# Nanobody mutations against CutA

The target is the divalent-cation tolerance protein CutA from Burkholderiaceae.

Target sequence: MTNSFRLIAIYAEAEMRARARRYVADCVVTALDLEPMRPWFLFETKTDAERDLLRENETLLMELKAVFRARRCPDAIVQRLVFSFQSLETVERDYAGNWRWALQ

Starting nanobody, numbered sequentially along its chain: DVQLVESGGGLVQAGGSLRLSCAASGFAVSDSNMYWGRQAPGKGREWVSGIRATNGRKAYAKSVKGRFTISRDNAKNTLYLQMNNLKPEDTALYYCARQDGENRFGYYWGQGTQVTVSS

Predicted starting complex, target first:
Amino acid sequence: MTNSFRLIAIYAEAEMRARARRYVADCVVTALDLEPMRPWFLFETKTDAERDLLRENETLLMELKAVFRARRCPDAIVQRLVFSFQSLETVERDYAGNWRWALQ
Amino acid sequence: DVQLVESGGGLVQAGGSLRLSCAASGFAVSDSNMYWGRQAPGKGREWVSGIRATNGRKAYAKSVKGRFTISRDNAKNTLYLQMNNLKPEDTALYYCARQDGENRFGYYWGQGTQVTVSS
């Protein structure tokens, strides 16, 4: 993923971070380049409870997809979006620091 | 120049044991987060176990916890996976992986060793 998807991901990252931080103030958002033509965003929290607060928030999910629609992203790309939510607690406890395998 | 070579796989009856080895070259196993993964036919790749470079902390997938043990021998530059009480569900291609020190989402992995558990 190098062309328009990468540019869309870069510009959307900051807005997604702002939206997530309304619920978890220190949430970190990282745009991932793990698969071609598939925008992938990781929402990182310190605790499992904060992760679940974001992951289970249907209003937030709708707001995150709207960021892409406001940028005139085609529905086919929106349908390929991946949002992963993960906590440092889980990664350290259950994955020995391996963020790649902790993505869900 | 970085290589990971897995060995020790084979055919074993349910309830049996195997010890997998991962011989590393081009880097020290003690300096990298090291992992085992597996892929069964018709399934995606599955997390199995890992060991942190800095503090030696180990983690296991729920499906193998209590049955599998990860370890390393820094003098031989080798990572191990002791697999006990094997089940048919453990049948898979097992591969070791080294985490990229500069990219927490990147790893380098070997070709794998086949483990087949008969019922």
């Amino acid at each position: 993923m190098t062309n328009s998807f990468r540019l869309i991901a870069i510009y959307a990252e900051a807005e997604m971070r702002a939206r997530a931080r309304r619920y978890v103030a220190d949430c970190v958002v990282t745009a991932l380049d793990l698969e071609p033509m598939r925008p992938w965003f990781l929402f990182e929290t310190k605790t499992d409870a904060e992760r679940d607060l974001l992951r289970e928030n249907e209003t937030l999910l709708m707001e995150l997809k709207a960021v892409f629609r406001a940028r005139r992203c085609p529905d086919a790309i929106v349908q390929r979006l991946v949002f992963s939510f993960q906590s440092l607690e889980t990664v350290e406890r259950d994955y020995a620091g391996n963020w790649r395998w902790a993505l869900q | 120049d970085v290589q990971l070579v897995e060995s020790g796989g084979g055919l074993v009856q349910a309830g049996g044991s195997l010890r997998l080895s991962c011989a590393a070259s081009g880097f020290a196993v003690s300096d990298s987060n090291m992992y085992w993964g597996r892929q069964a036919p018709g399934k995606g790749r599955e997390w199995v176990s890992g060991i942190r470079a800095t503090n030696g902390r180990k983690a296991y997938a729920k499906s193998v916890k209590g049955r599998f043990t990860i370890s390393r021998d820094n003098a031989k530059n080798t990572l191990y996976l002791q697999m006990n009480n094997l089940k048919p569900e453990d049948t898979a291609l097992y591969y070791c992986a080294r985490q990229d020190g500069e990219n927490r989402f990147g790893y380098y992995w070997g070709q794998g060793t086949q483990v087949t558990v008969s019922s």

All structures and outcomes here are computed predictions rather than measurements, and real binding may differ.

## Arg57→Tyr

Arg57→Tyr, in the binder's CDR2, is superior to the starting design by the score. The arginine only grazes target Glu92 and Ala96, whereas tyrosine lies against target Arg93 and hydrogen-bonds to its backbone. A neutral ring probably suits this positively charged neighbour better than another arginine does. Although binder Arg52 loses contact with target Gly97, the mutant becomes the current lead.

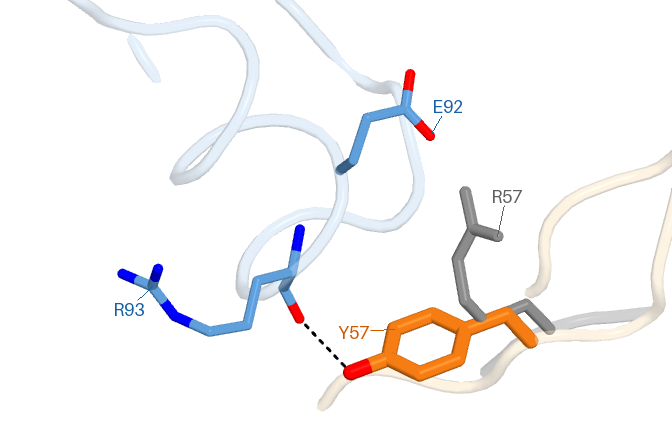
Arg57→Tyr beside target Glu92 and Arg93, with the old side chain gray, the new one orange and target residues blue. The close-ups each come from a single predicted structure, whose polar contacts are dashed; the discussion ignores those that don't recur across predictions.

## Tyr107→Phe

In CDR3, Tyr107→Phe ties with the current lead and is not kept. Tyrosine rests on target Arg100 alone, while phenylalanine, lacking the hydroxyl, also reaches Asn98 and Trp101. Binder Tyr35 gains a hydrogen bond to the target's Ala96 backbone, but these additions bring no net advantage.

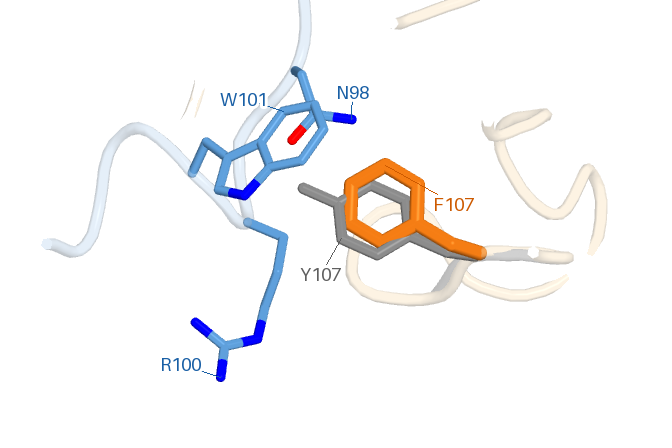
Tyr107→Phe with target Asn98, Arg100 and Trp101.

## Thr54→Asp

Thr54→Asp leaves the score essentially unchanged, so the current lead stays. Neither side chain at this CDR2 position holds a steady contact with CutA, which may be why the added negative charge is tolerated.

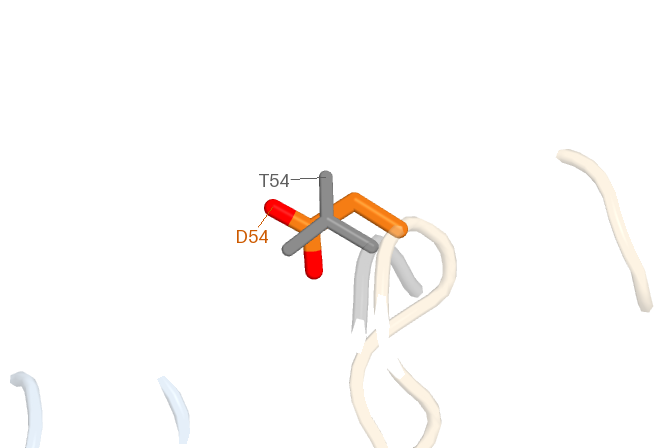
Thr54→Asp, with no target residue near enough to draw.

## Tyr107→Arg

The Tyr107→Arg mutant is far inferior by the score. The tyrosine ring leans on target Arg100, but with arginine the binder cannot be placed reliably. Repulsion between the two positive side chains is a plausible cause.

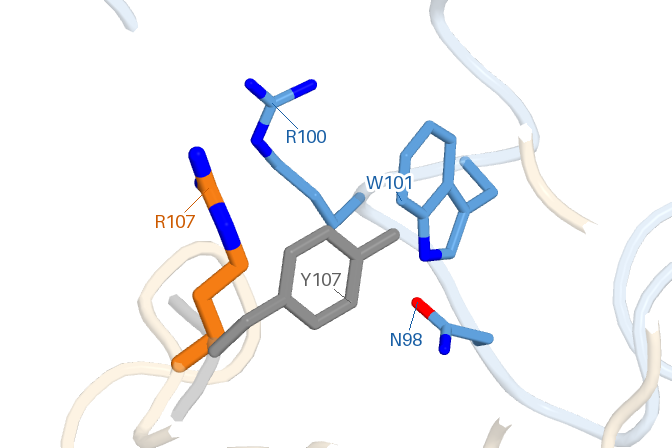
Tyr107→Arg near target Asn98, Arg100 and Trp101.

## Tyr35→Arg

By the score, Tyr35→Arg in CDR1 is far inferior to the current lead. Tyrosine sits against target Asn98, and its replacement yields no dependable model of the complex. A flexible, charged side chain may fit poorly into a space suited to a flat ring.

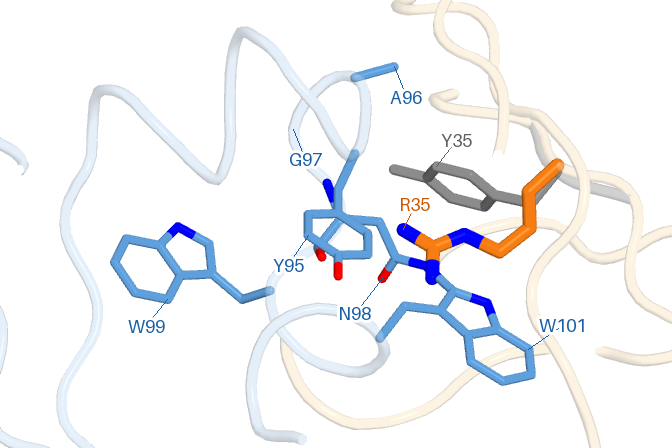
Tyr35→Arg laid onto the earlier design's pose, near target Ala96, Asn98 and Trp101.

## Tyr107→Glu

Tyr107→Glu scores about level with the current lead and is not adopted. The ring's contact with target Arg100 gives way to a hydrogen bond with target Trp101, and binder Gln99 gains one to the target's Gly97 backbone. Since glutamate is tolerated where arginine is not, charge seems to matter more here than an aromatic ring.

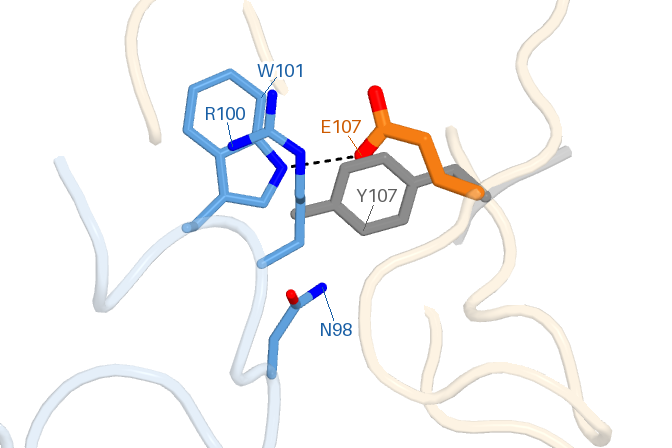
Tyr107→Glu beside target Asn98, Arg100 and Trp101.

## Tyr35→Phe/Ile51→Thr/Tyr57→Ala/Phe105→Pro

Tyr35→Phe/Ile51→Thr/Tyr57→Ala/Phe105→Pro is far inferior by the score. In the current lead, binder Phe105 nestles among target Leu32, Leu42, Trp99, Arg100 and Leu103, a largely hydrophobic patch that proline is unlikely to fill. The binder also gives up the Tyr57 ring against target Arg93, the Tyr35 hydroxyl, and Ile51, which only brushes target Ala96. No reliable pose emerges, and the blame cannot be assigned to one mutation.

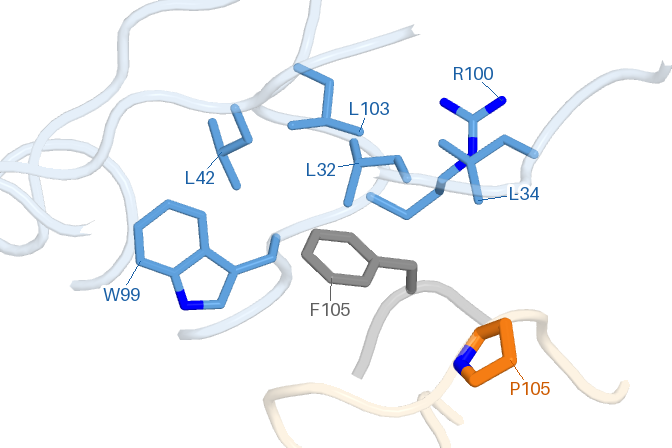
Phe105→Pro laid onto the earlier design's pose, among target Leu32, Leu42, Trp99 and Leu103.

## Gly50→Ile

Gly50→Ile in CDR2 proves far inferior by the score. Glycine scarcely meets target Ala96, while isoleucine presses against Tyr95, Ala96 and Trp101. Meanwhile binder Arg45, Tyr57 and Ala59 lose their packing against target Trp101, Arg93 and Asp94, respectively. The branched side chain appears to act as a wedge, making its own contacts at its neighbours' expense.

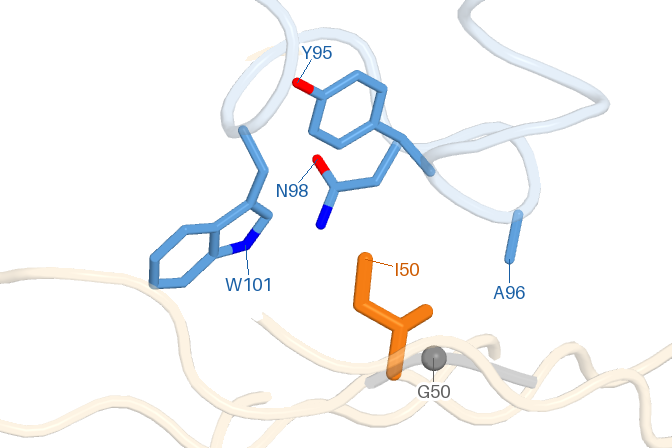
Gly50→Ile with target Tyr95, Ala96, Asn98 and Trp101.

## Arg104→Tyr

The CDR3 mutant Arg104→Tyr is inferior by the score. Arginine forms a salt bridge with target Glu44. Tyrosine substitutes a hydrogen bond and spreads over target Thr30, Leu32, Leu42 and Trp99. The extra packing apparently fails to repay the lost charge pair and losses elsewhere, including binder Tyr57's hydrogen bond to the target backbone.

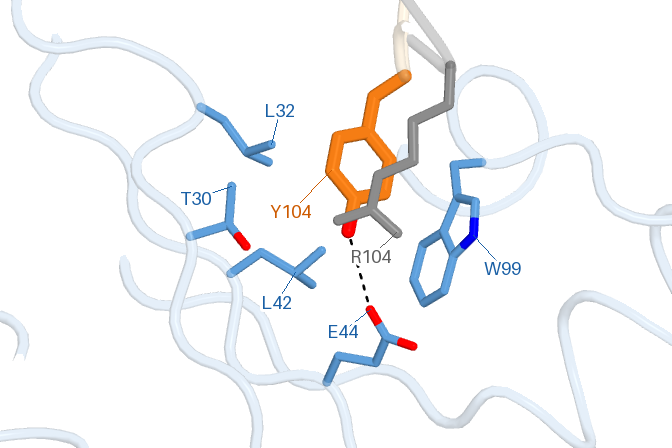
Arg104→Tyr with target Thr30, Leu32, Leu42, Glu44 and Trp99.

## Ala53→Gly/Thr54→Asp/Gln99→Glu/Tyr107→Phe

Ala53→Gly/Thr54→Asp/Gln99→Glu/Tyr107→Phe is superior by the score, and all four mutations pass into the current lead. Binder Glu99 hydrogen-bonds to target Asn98, which glutamine hardly reaches, and Phe107 covers target Asn98 and Trp101 as well as Arg100. Binder positions 53 and 54 still make no steady contact. Elsewhere, binder Tyr35 and Arg104 gain hydrogen bonds to the target's Ala96 backbone and Thr30, respectively.

Thr54→Asp and Tyr107→Phe are each neutral alone, so the gain may come from the other two mutations or from the combination.

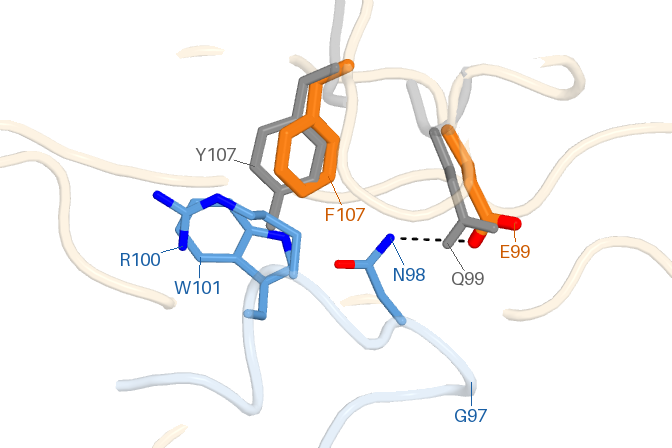
Tyr107→Phe and Gln99→Glu beside target Gly97, Asn98, Arg100 and Trp101.

## Tyr35→Ile/Ile51→Val/Arg104→Ser/Phe105→Trp

With Tyr35→Ile/Ile51→Val/Arg104→Ser/Phe105→Trp, the binder is far inferior by the score. Its placement is uncertain, so only the old contacts offer clues. Isoleucine lacks the hydroxyl to bond with the target's Ala96 backbone, serine cannot form the salt bridge to target Glu44, and tryptophan may crowd the hydrophobic patch. None of these effects, nor that of the smaller Val51, is isolated.

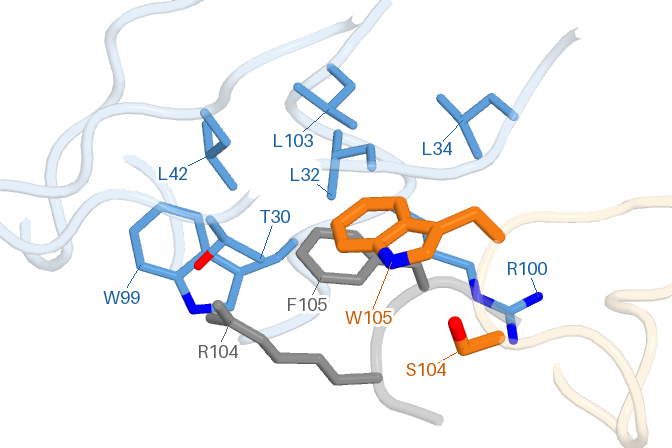
Phe105→Trp and Arg104→Ser near target Thr30, Leu32, Leu42 and Trp99.

## Tyr57→Arg/Glu99→Gln/Glu102→Val/Phe107→Tyr

Tyr57→Arg/Glu99→Gln/Glu102→Val/Phe107→Tyr is inferior to the current lead by the score. Binder Arg57 loses the hold on target Arg93, and Gln99 bonds to the target's Gly97 backbone instead of Asn98. Tyr107 picks up a hydrogen bond to target Asn98 but leaves Trp101. Binder position 102 has no steady contact either way. The first mutant suggests that losing Tyr57 contributes to the decline.

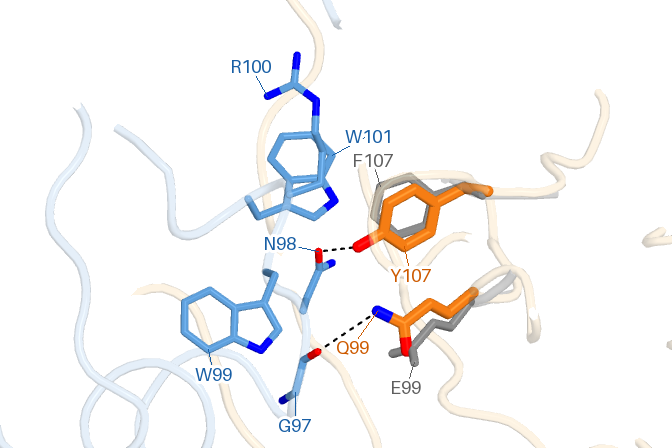
Phe107→Tyr and Glu99→Gln with target Gly97, Asn98, Arg100 and Trp101.

## Tyr57→His/Arg104→Tyr/Phe105→Asp/Phe107→Asp

The score rates Tyr57→His/Arg104→Tyr/Phe105→Asp/Phe107→Asp as inferior. The binder shifts, with its Asp107 forming a salt bridge to target Arg100 and its Tyr104 hydrogen-bonding to the target's Gln104 and Arg100 backbone. However, Asp105 leaves the hydrophobic patch, as expected of a small charged residue, and His57 no longer holds target Arg93. The new polar links seem not to make up for these losses.

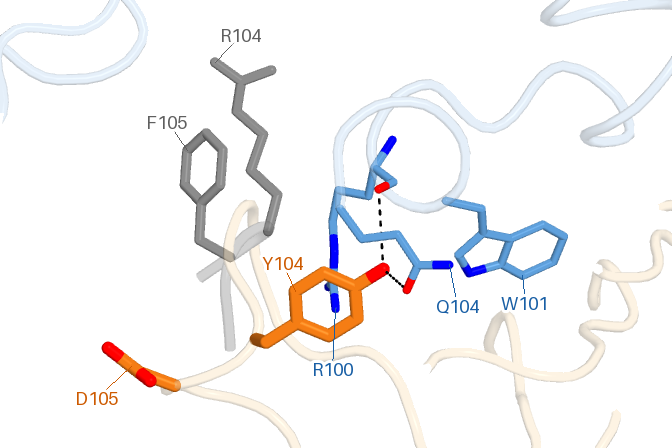
Arg104→Tyr and Phe105→Asp near target Arg100, Trp101 and Gln104, with the old binder laid onto the new pose.

## Ser32→Ala/Glu99→Gln/Arg104→Pro/Phe107→Asp

Ser32→Ala/Glu99→Gln/Arg104→Pro/Phe107→Asp comes out far inferior by the score. In a shifted pose, binder Pro104 meets target Trp40 and Arg100, replacing arginine's links to Thr30 and Glu44. Binder Gln99 bonds to target Asn98 and Trp101, Asp107 pairs with target Arg100, and binder position 32 remains without steady contact. Binder Tyr35 and Tyr57 both lose their hydrogen bonds to the target backbone, so the cost is probably spread across the interface.

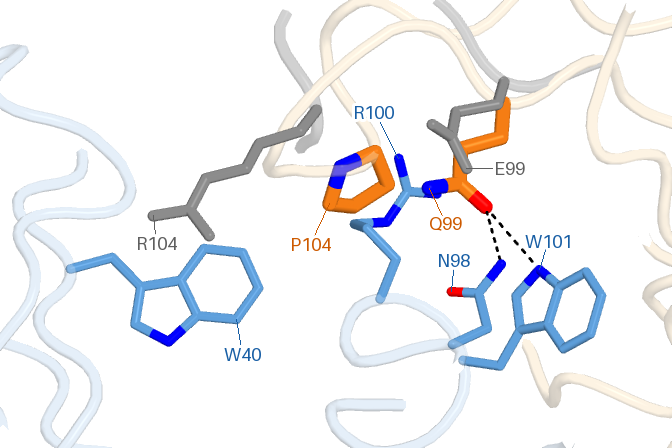
Arg104→Pro and Glu99→Gln near target Trp40, Asn98, Arg100 and Trp101, with the old binder laid onto the new pose.

## Gly106→Ala

Gly106→Ala makes no appreciable difference to the score and is not carried forward. Neither residue steadily engages the target, and CDR3 seems to have room for the methyl group.

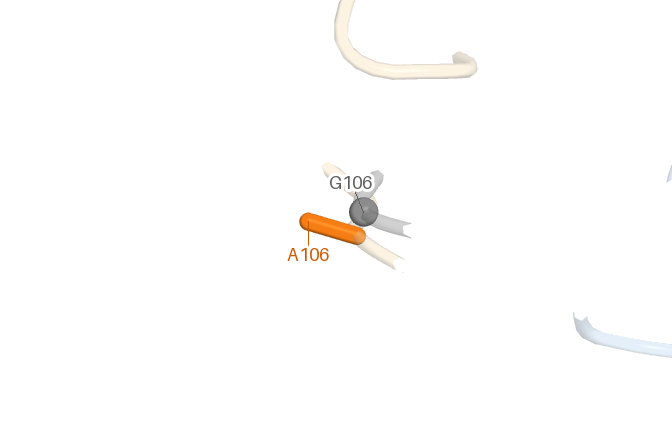
Gly106→Ala, with no target residue within drawing range.

## Gly50→Ile

Made in the current lead, Gly50→Ile is again far inferior by the score. Glycine just skims target Ala96, and this time isoleucine leaves the complex without a trustworthy pose. The same result in two backgrounds suggests that this spot has little room for bulk.

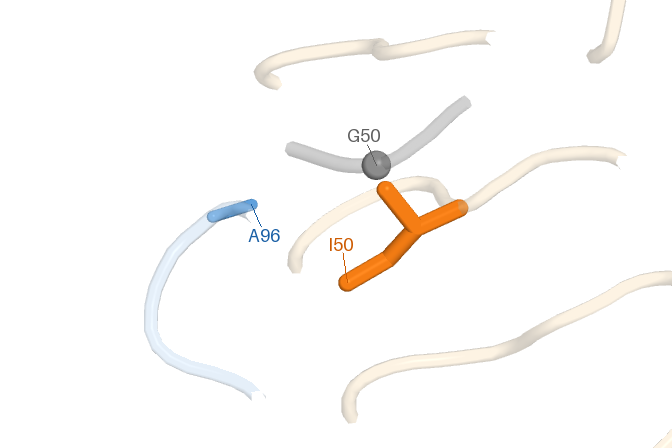
Gly50→Ile beside target Ala96.

## Gly101→Pro

Gly101→Pro in the binder's CDR3 is superior by the score and becomes the current lead. Neither residue makes a steady target contact, and the only gain is binder Phe105 reaching target Thr30, so contacts explain little. Proline restricts the backbone and may hold the loop in a favorable shape.

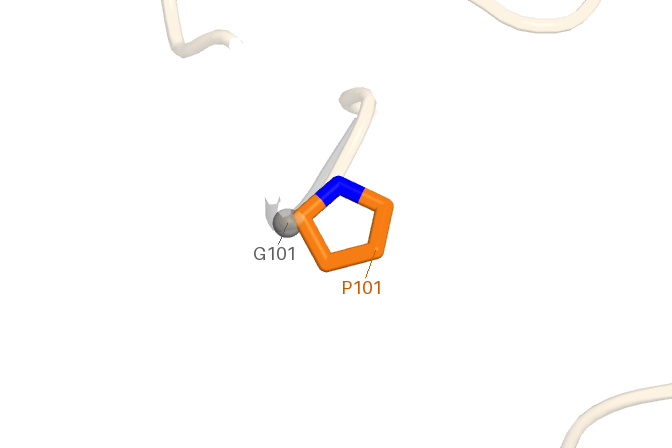
Gly101→Pro, with no target residue close enough to show.

## Phe107→Tyr

The reversion Phe107→Tyr is inferior by the score, so phenylalanine stays. Tyrosine keeps contact with target Arg100 but loses Asn98 and Trp101. Binder Tyr35 also loses its bond to the target backbone, and Phe105 parts from target Thr30. Since the two rings tie in an earlier lead, the cost of the hydroxyl seems to depend on the surrounding sequence.

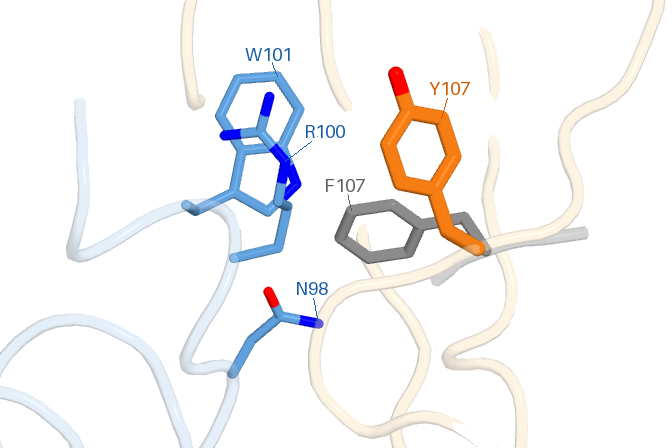
Phe107→Tyr with target Asn98, Arg100 and Trp101.

## Ala53→Gly/Thr54→Asp/Arg57→Tyr/Gln99→Glu/Gly101→Pro/Tyr107→Phe

The best design overall carries these six mutations. It is far superior to the start by the score, and its interface is predicted with confidence.

Final sequence: DVQLVESGGGLVQAGGSLRLSCAASGFAVSDSNMYWGRQAPGKGREWVSGIRGDNGYKAYAKSVKGRFTISRDNAKNTLYLQMNNLKPEDTALYYCAREDPENRFGFYWGQGTQVTVSS

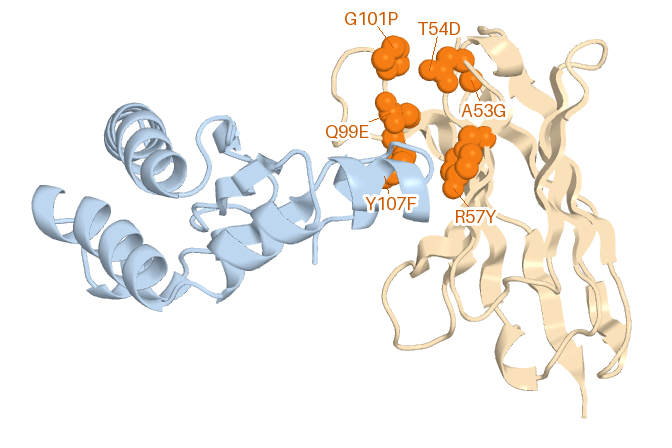
The final complex, with CutA pale blue, the binder pale orange and side chains that differ from the start as orange spheres.

The predictions favor a binder that pairs aromatic packing with hydrogen bonds along target Arg93 to Trp101. Binder Tyr35, Trp47 and Tyr57 each pack against this stretch and bond to its backbone, Ala59 lies close against it, and Glu99 bonds to target Asn98. Phenylalanine at binder 107 covers target Asn98, Arg100 and Trp101. Nearby, the favored designs keep the hydrophobic Phe105 in the target's leucine-rich patch and the positive Arg104 opposite target Glu44, with Pro101 perhaps steadying their loop.

The predictions disfavor arginine at binder 35, 57 or 107, a bulky isoleucine in place of Gly50, and tyrosine in place of Arg104. Every mutant replacing Phe105 is also inferior, though always with other mutations present. Extra contacts at one position are not expected to strengthen binding if they disturb the rest of this arrangement.